# Reading a nanobody interface with a Clostridium DUF3783 protein

The most distinctive residue of this site is a glutamate in aromatic company, sharing a helix with a histidine, a tryptophan and a tyrosine. It belongs to the target, a DUF3783 domain-containing protein from Clostridium, against which a series of nanobody (VHH) variants was compared. All structures and binding effects here came from computation, and none was measured.

Target sequence: MAINYQCILAYGLTQEELDKIQKRRLKVKEVTNENASMRIVDILCEESKENTYAELPVNEKALIFNGYNDKELRNAIKFIRTFIEGGVLAVVTEQSSKWTFKDLMEHLIEEREWYKAKGQLK

Starting nanobody: QLQLVESGGGLVQAGGSLRLSCTASGSVFLMGWFRQGPGKEREFVAYIITTSGSTYYADSVKGRFTISRDNAKNTLYLQMNSLKSEDTAVYYCAAFVLLVDIENVWGKGTRVTVSS

Modelled complex:
Amino acid sequence: MAINYQCILAYGLTQEELDKIQKRRLKVKEVTNENASMRIVDILCEESKENTYAELPVNEKALIFNGYNDKELRNAIKFIRTFIEGGVLAVVTEQSSKWTFKDLMEHLIEEREWYKAKGQLK
Amino acid sequence: QLQLVESGGGLVQAGGSLRLSCTASGSVFLMGWFRQGPGKEREFVAYIITTSGSTYYADSVKGRFTISRDNAKNTLYLQMNSLKSEDTAVYYCAAFVLLVDIENVWGKGTRVTVSS
């Protein structure tokens, strides 16, 4: 299925944070525990699925960018980082689109913690 | 500075096998293989999470290619069996990341040519 539109899959943001992103006219699709076991590609294609619930880590934020070129991505990240610290930020790739949101988020957190332990992230 | 050195490429007949190696100069979280065929974009082949050993493959190579790692040697392998002409490409070892905050590191590549 074609998933060539721009959007941000977002988990764990406050309403104020979501509002700021949307005021910048950046499309957001919110992910919650209710759809966390859906594959990224299915979330992007807005597929209706059964058994989509999964528990996501509390006190974590995720923003997963779809359809952004390098310049657009850099600008969006710069904007978002003015009011959101921490969390995990990534892009949708062919490989990651086949993971469930929960699996992708867990991989991202594990990767972040690994690089923090090596002194390669602040 | 992390460095990746590939080896094992060459000329092989269709149906044959090759084993690619990649030695990393330091510890990495994700290692994998990408390839670029003539006139094509670089494409994903396989990766391994070094801590858990979990693997993932592109559909085009499942059942024919096996990724593995020797933890003691910091060396990544790609066993390529049942090779096809479509597998002809420059194969790149990569230490890549899912996070946008860390840049990927690429090897120089090793050429694989599959002849009929």

Numbering runs sequentially along each chain and follows no antibody scheme. Each substitution was made on the current lead, meaning the best design up to that point. Initially that was the starting nanobody, which could not be placed reliably on the target.

## The CDR1 loop

Phe29Lys, in the binder's CDR1, matched the current lead in predicted binding. An aromatic ring gave way to a flexible, positively charged chain, but neither version had a dependable binding mode, so there were no contacts to interpret. Phe29 stayed.

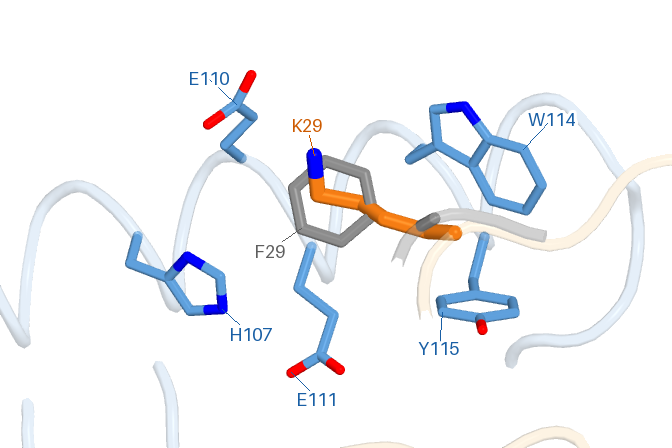
Phe29Lys is shown with the old side chain in gray, the new one in orange, and target His107, Glu110, Glu111, Trp114 and Tyr115 in blue. Throughout, dashed lines are the polar contacts of just the one model drawn; some don't hold up in repeat predictions, and the text doesn't count them.

In the Ser27Tyr variant, modelled binding was about as strong as in the current lead. Adding a large ring earlier in the same loop left the nanobody's placement just as uncertain, and Ser27 was retained.

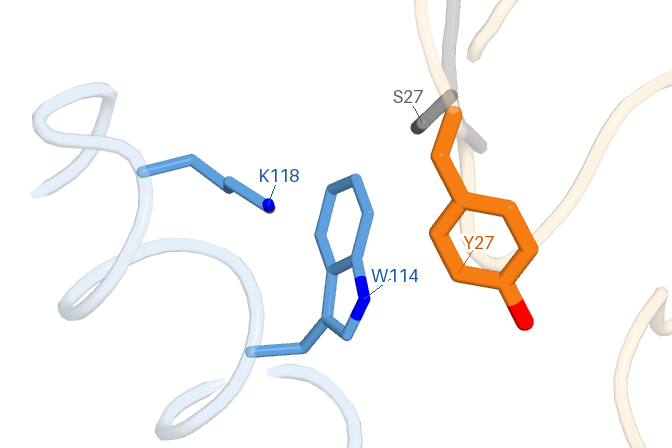
Ser27Tyr is shown with target Trp114 and Lys118.

## CDR3 and the CDR2 flank

Asp101Glu, in CDR3, was predicted to enhance affinity. The complex now had a credible arrangement, in which binder Glu101 lay against target Ile77 and formed a salt bridge with Arg81 on the same helix. Since the charge was unchanged, reach was the likely difference: an extra methylene can carry the carboxylate to an arginine while offering some nonpolar surface to an isoleucine. This variant became the current lead.

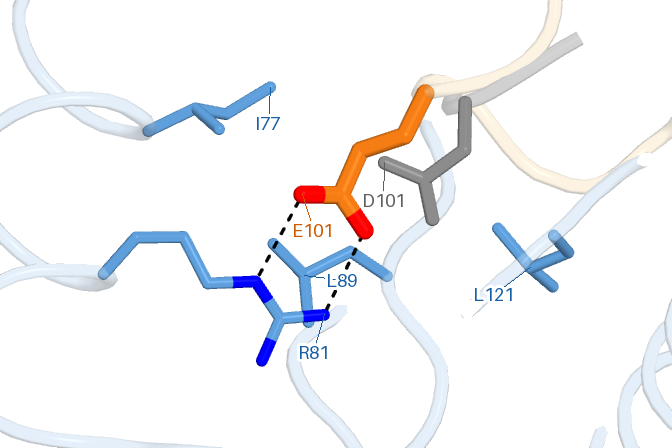
Asp101Glu is shown with target Ile77, Arg81, Leu89 and Leu121.

Tyr47Asp, just ahead of the CDR2 loop, was predicted to be detrimental to binding. The binder's tyrosine had rested against target Gln95 and Trp99, and with aspartate the complex could no longer be modelled with confidence. A short, charged side chain was probably a poor replacement for that broad ring. Tyr47 stayed.

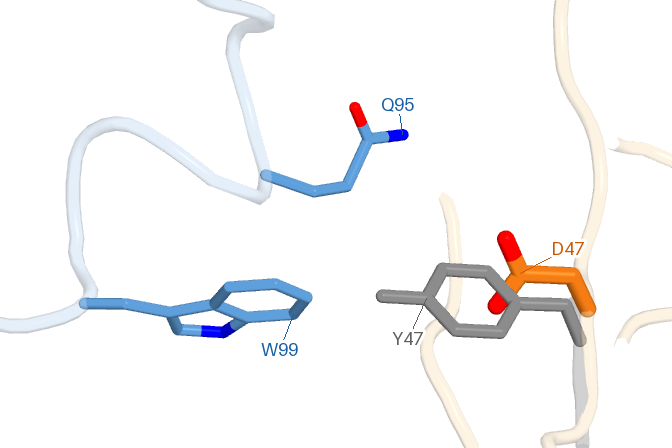
Tyr47Asp is shown with target Gln95 and Trp99.

After Val97Ser, in CDR3, computed binding improved greatly. Valine had sat against target Glu111, the glutamate among the aromatics, and against Tyr115. Serine kept the tyrosine contact and hydrogen-bonded to Glu111, suggesting that a small hydroxyl suited the carboxylate much better than methyl groups did.

The neighbouring binder residues adjusted too. Val100 gained contact with target Val91, Leu98 lost its packing with Trp99 and Glu111, and Leu99 lost a backbone hydrogen bond to Glu111. Ser97 joined Glu101 in the current lead.

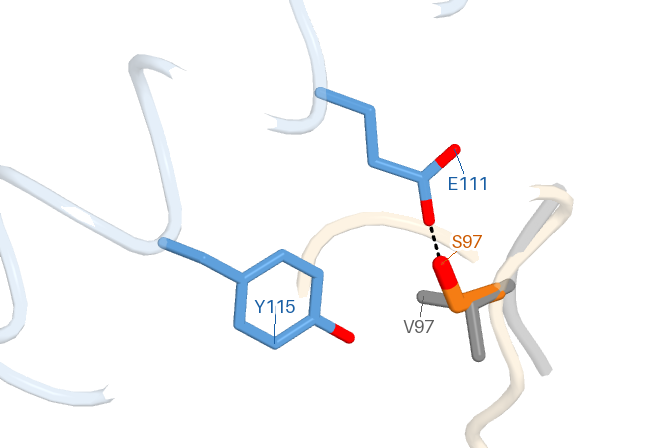
Val97Ser is shown with target Glu111 and Tyr115.

Thr51Ser, in CDR2, came out level with the current lead in the predictions. Threonine had only grazed target Glu110 and Trp114, and serine just brushed Glu110, while binder Val100 picked up target Leu73. The missing methyl apparently mattered little, and Thr51 was kept.

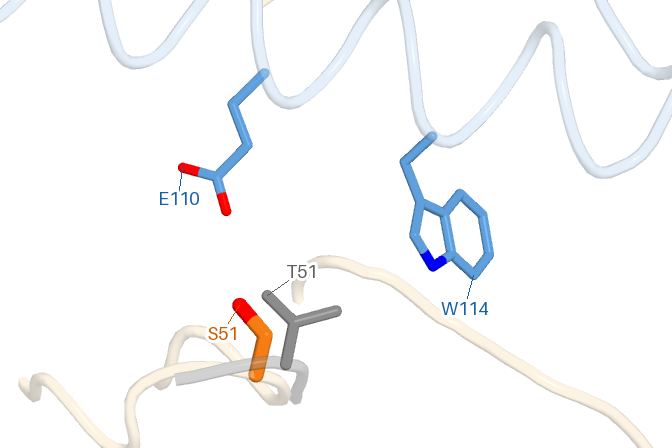
Thr51Ser is shown with target Glu110 and Trp114.

## The middle of CDR3

In the Leu99Val variant, modelled binding was weaker than in the current lead. Binder Leu99 had spanned target Val88, on a strand, and Leu108, Glu111 and Arg112, on the helix. Valine held only Leu108 and Glu111, so it seemed too short to fill that space. Leu99 stayed.

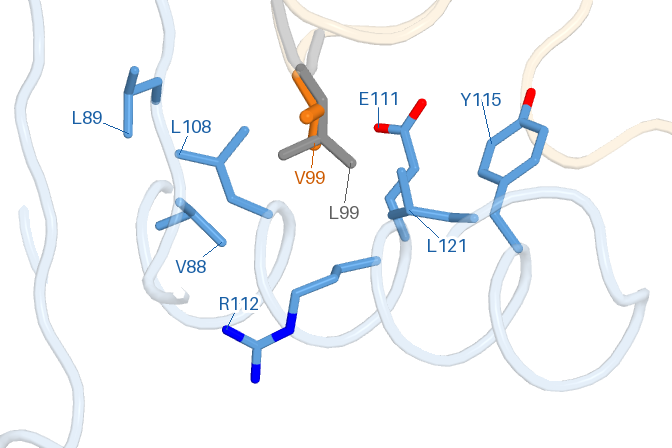
Leu99Val is shown with target Val88, Leu89, Leu108, Glu111, Arg112, Tyr115 and Leu121.

Ser97Lys sharply reduced predicted affinity. A lysine near target Glu111 might look like a ready salt bridge, but none formed: the serine's hydrogen bond vanished and only the Tyr115 contact remained. Binder Leu98 gained target Trp99, Val100 gained Leu73, and the Leu99 backbone bonded to Glu111 again, without making up the loss. Lysine was probably too long to put its charge where the hydroxyl had been, and it was dropped.

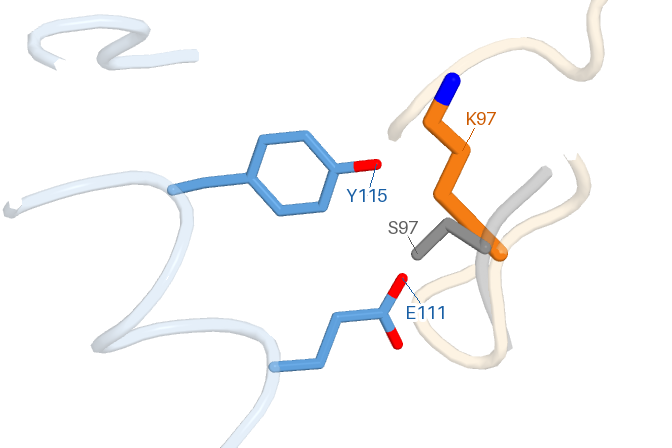
Ser97Lys is shown with target Glu111 and Tyr115.

Ser97Met was predicted to be highly detrimental to binding. Methionine also kept target Tyr115 and lost the hydrogen bond to Glu111. New contacts appeared from binder Phe29 to target Tyr115, and from binder Tyr47 and Leu98 to Trp99, but did not compensate. Because this side chain was neutral, bulk and the missing bond explained both results better than charge did. Ser97 stayed.

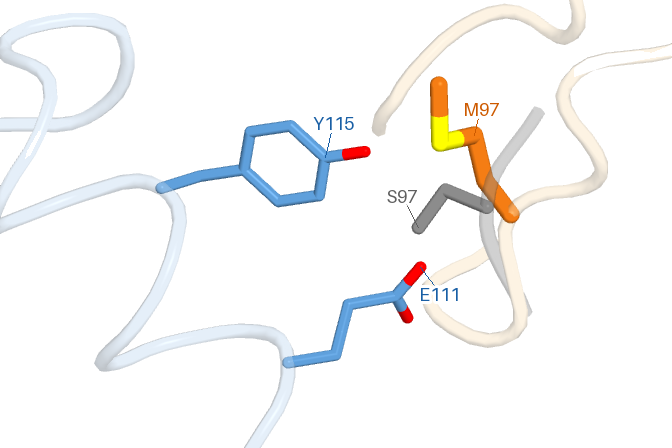
Ser97Met is shown with target Glu111 and Tyr115.

After Leu99Phe, computed binding deteriorated greatly. The ring still met target Val88 and Arg112 but lost Leu108 and Glu111, while binder Leu98 gained Trp99. Hydrophobicity alone was evidently insufficient, and a flat, rigid ring probably could not settle against the helix as leucine had. The current lead was unchanged.

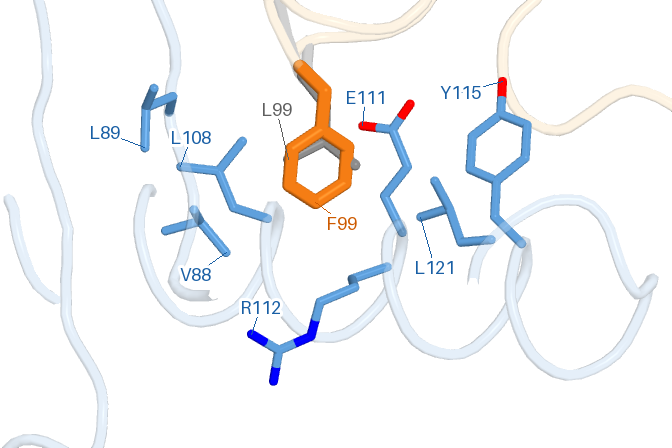
Leu99Phe is shown with target Val88, Leu89, Leu108, Glu111, Arg112, Tyr115 and Leu121.

## CDR1 and the aromatic face of the helix

Val28Tyr, in CDR1, outperformed the current lead in predicted binding. Valine had made only glancing contact with target Trp114, whereas tyrosine settled against Tyr115. Next door, binder Phe29 gained packing with His107 and Tyr115 and a backbone hydrogen bond to Tyr115, although binder Ser27 lost Trp114. The benefit may therefore have come both from the new ring and from a better seated loop. Tyr28 was carried forward with Ser97 and Glu101.

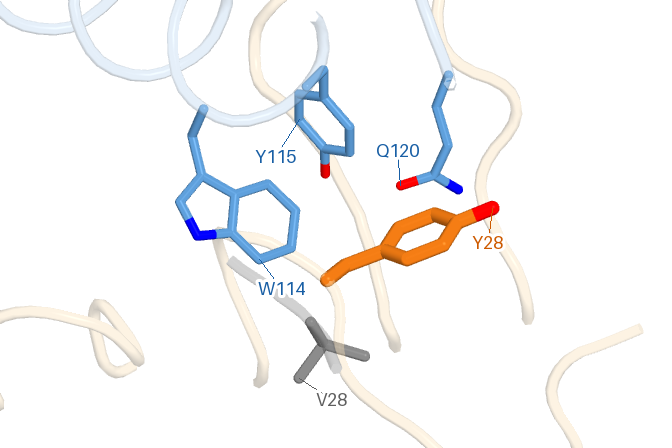
Val28Tyr is shown with target Trp114, Tyr115 and Gln120.

In the Phe29His variant, binding was modelled as weaker than in the current lead. Phenylalanine had covered target His107, Glu110, Glu111, Trp114 and Tyr115. Histidine kept the backbone hydrogen bond to Tyr115 but lost His107 and Glu110, as might be expected of a smaller, more polar ring. Binder Asp59 also came close to target Glu94, a possible source of repulsion. Phe29 was retained.

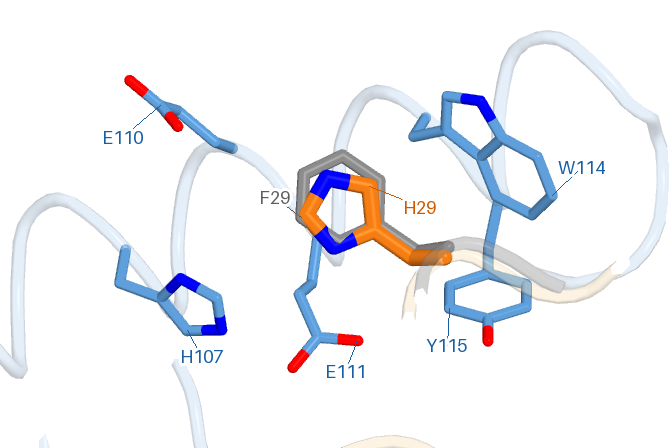
Phe29His is shown with target His107, Glu110, Glu111, Trp114 and Tyr115.

## Between the target's strand and helix

Leu99Tyr caused a large drop in predicted affinity. Tyrosine hydrogen-bonded to the backbone of target Gly87 and touched Val88, Arg112 and Leu121, but like phenylalanine it gave up Leu108 and Glu111. Binder Leu30 also lost target Glu111, and Phe96 lost its backbone hydrogen bond to Tyr115. Accommodating the ring seemed to cost more than the new bond returned, and the variant was set aside.

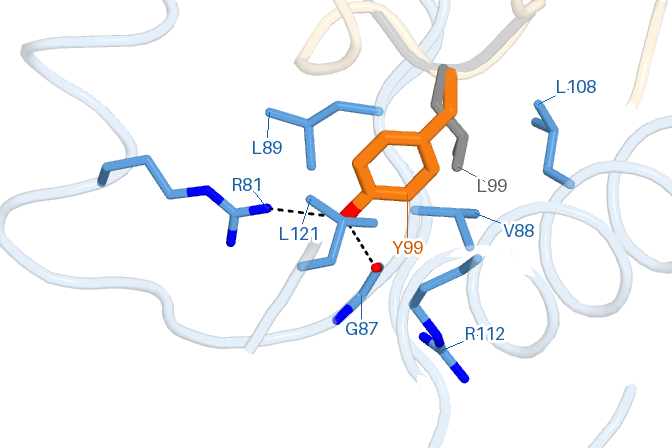
Leu99Tyr is shown with target Arg81, Gly87, Val88, Leu89, Leu108, Arg112 and Leu121.

Leu99Ser was predicted to harm binding. Serine merely skimmed target Leu89, Ala90, Leu108 and Glu111. Binder Ser27, Leu98 and Ile102 found new contacts, but Tyr28 lost its packing with target Tyr115, Phe96 its backbone bond to that residue, and Leu30 its contact with Glu111. Leu99 stayed. Both small replacements had cost less than either aromatic one, suggesting that this space tolerated underfilling better than a bulky ring.

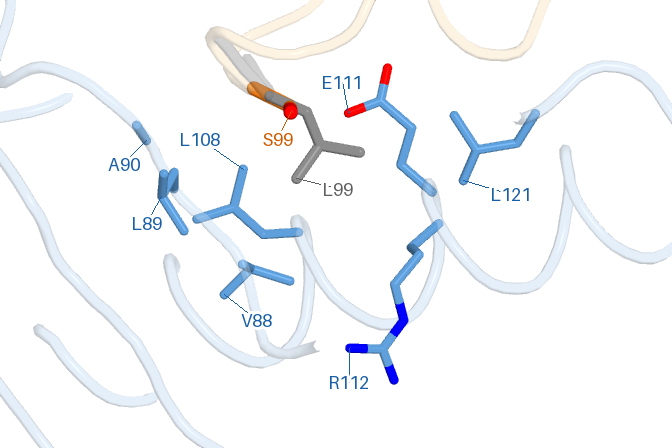
Leu99Ser is shown with target Val88, Leu89, Ala90, Leu108, Glu111, Arg112 and Leu121.

## Around target His107 and Glu111

After Phe29Leu, computed binding deteriorated. Leucine preserved most of this CDR1 position's interactions, including the backbone hydrogen bond to target Tyr115, but no longer reached His107. Histidine had lost that contact too, which pointed to the breadth of the phenyl ring as the useful feature. The earlier tie with lysine said little about this, since neither design in that comparison had a reliable placement. Phe29 stayed.

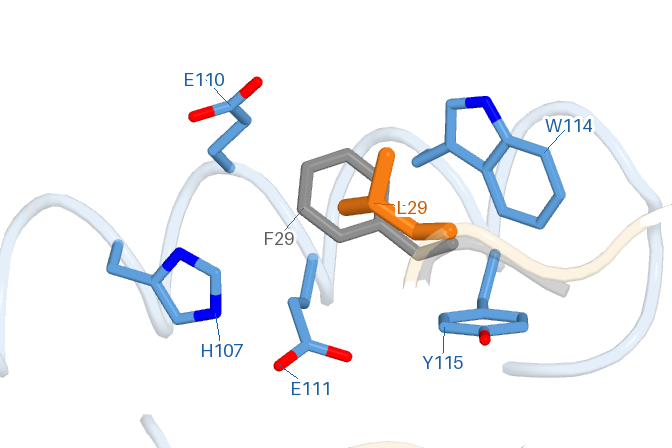
Phe29Leu is shown with target His107, Glu110, Glu111, Trp114 and Tyr115.

Leu30Arg, in CDR1, underperformed the current lead in the predictions. Arginine replaced leucine's packing against target Glu111 with a salt bridge, and binder Leu98 gained Trp99 and Leu108. However, binder Phe29 lost target His107, Phe44 lost Gln95, and Asp59 lost its salt bridge with Lys98. The new charge pair may have shifted the nanobody at the expense of these other contacts. Leu30 was kept.

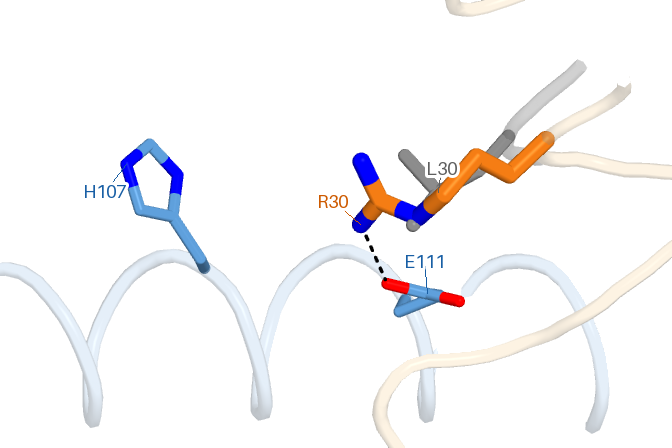
Leu30Arg is shown with target His107 and Glu111.

In the Ser97Gln variant, modelled binding was far weaker than in the current lead. Glutamine lay against target Tyr115 and hydrogen-bonded to it instead of Glu111. CDR3 gained the same contacts as it had with lysine, while in CDR1, Tyr28 lost target Tyr115, Phe29 lost His107 and Leu30 lost Glu111. Polarity alone did not suffice, and the position appeared to need a donor short enough to meet the glutamate without disturbing the adjacent loop. The variant was not kept.

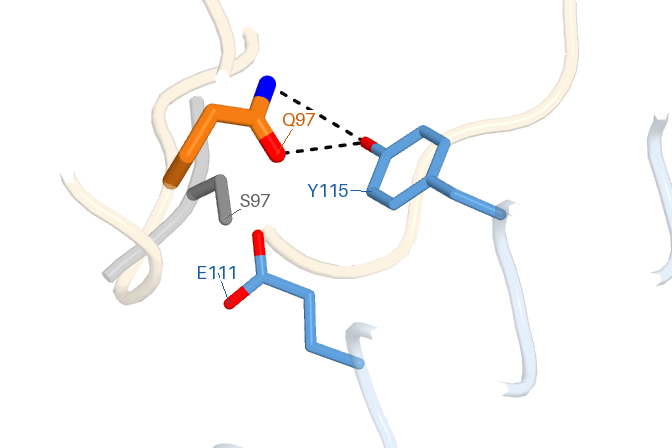
Ser97Gln is shown with target Glu111 and Tyr115.

## What this target wants from a binder

The best design overall combined Val28Tyr, Val97Ser and Asp101Glu. It ranked far above the start in predicted binding and had a confidently modelled interface.

Final nanobody: QLQLVESGGGLVQAGGSLRLSCTASGSYFLMGWFRQGPGKEREFVAYIITTSGSTYYADSVKGRFTISRDNAKNTLYLQMNSLKSEDTAVYYCAAFSLLVEIENVWGKGTRVTVSS

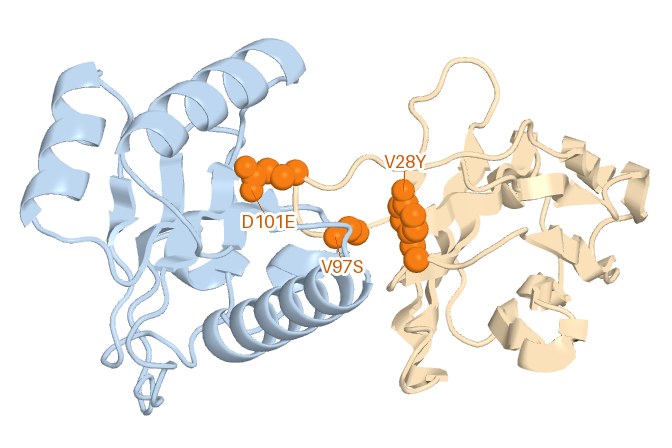
The whole final complex is shown with the target in pale blue, the binder in pale orange, and the side chains from Val28Tyr, Val97Ser and Asp101Glu as orange spheres.

In CDR3, the predictions favored a small hydrogen-bond donor, serine, at binder position 97 facing target Glu111. They favored leucine at 99 to fit between strand and helix, and glutamate at 101 to reach target Arg81. Between those two, binder Val100 paired its backbone with target Leu89 and nestled against Ile77, Leu89, Ala90 and Val91, though no substitution tested it.

In CDR1, the predictions favored rings against the target's aromatic helix face, with tyrosine at 28 and phenylalanine at 29, followed by leucine at 30. Binder position 51 accepted serine as readily as threonine. Tyrosine was preferred to aspartate at 47 when tested, although it was not among the final design's contacts.

The substitutions most clearly disfavored were long side chains at 97 and aromatic rings at 99, along with valine at 97. Smaller residues at 29 or 99 and arginine at 30 also lowered predicted binding. Throughout, the predictions favored a new salt bridge or hydrogen bond only when the side chain making it also seemed to fit its surroundings.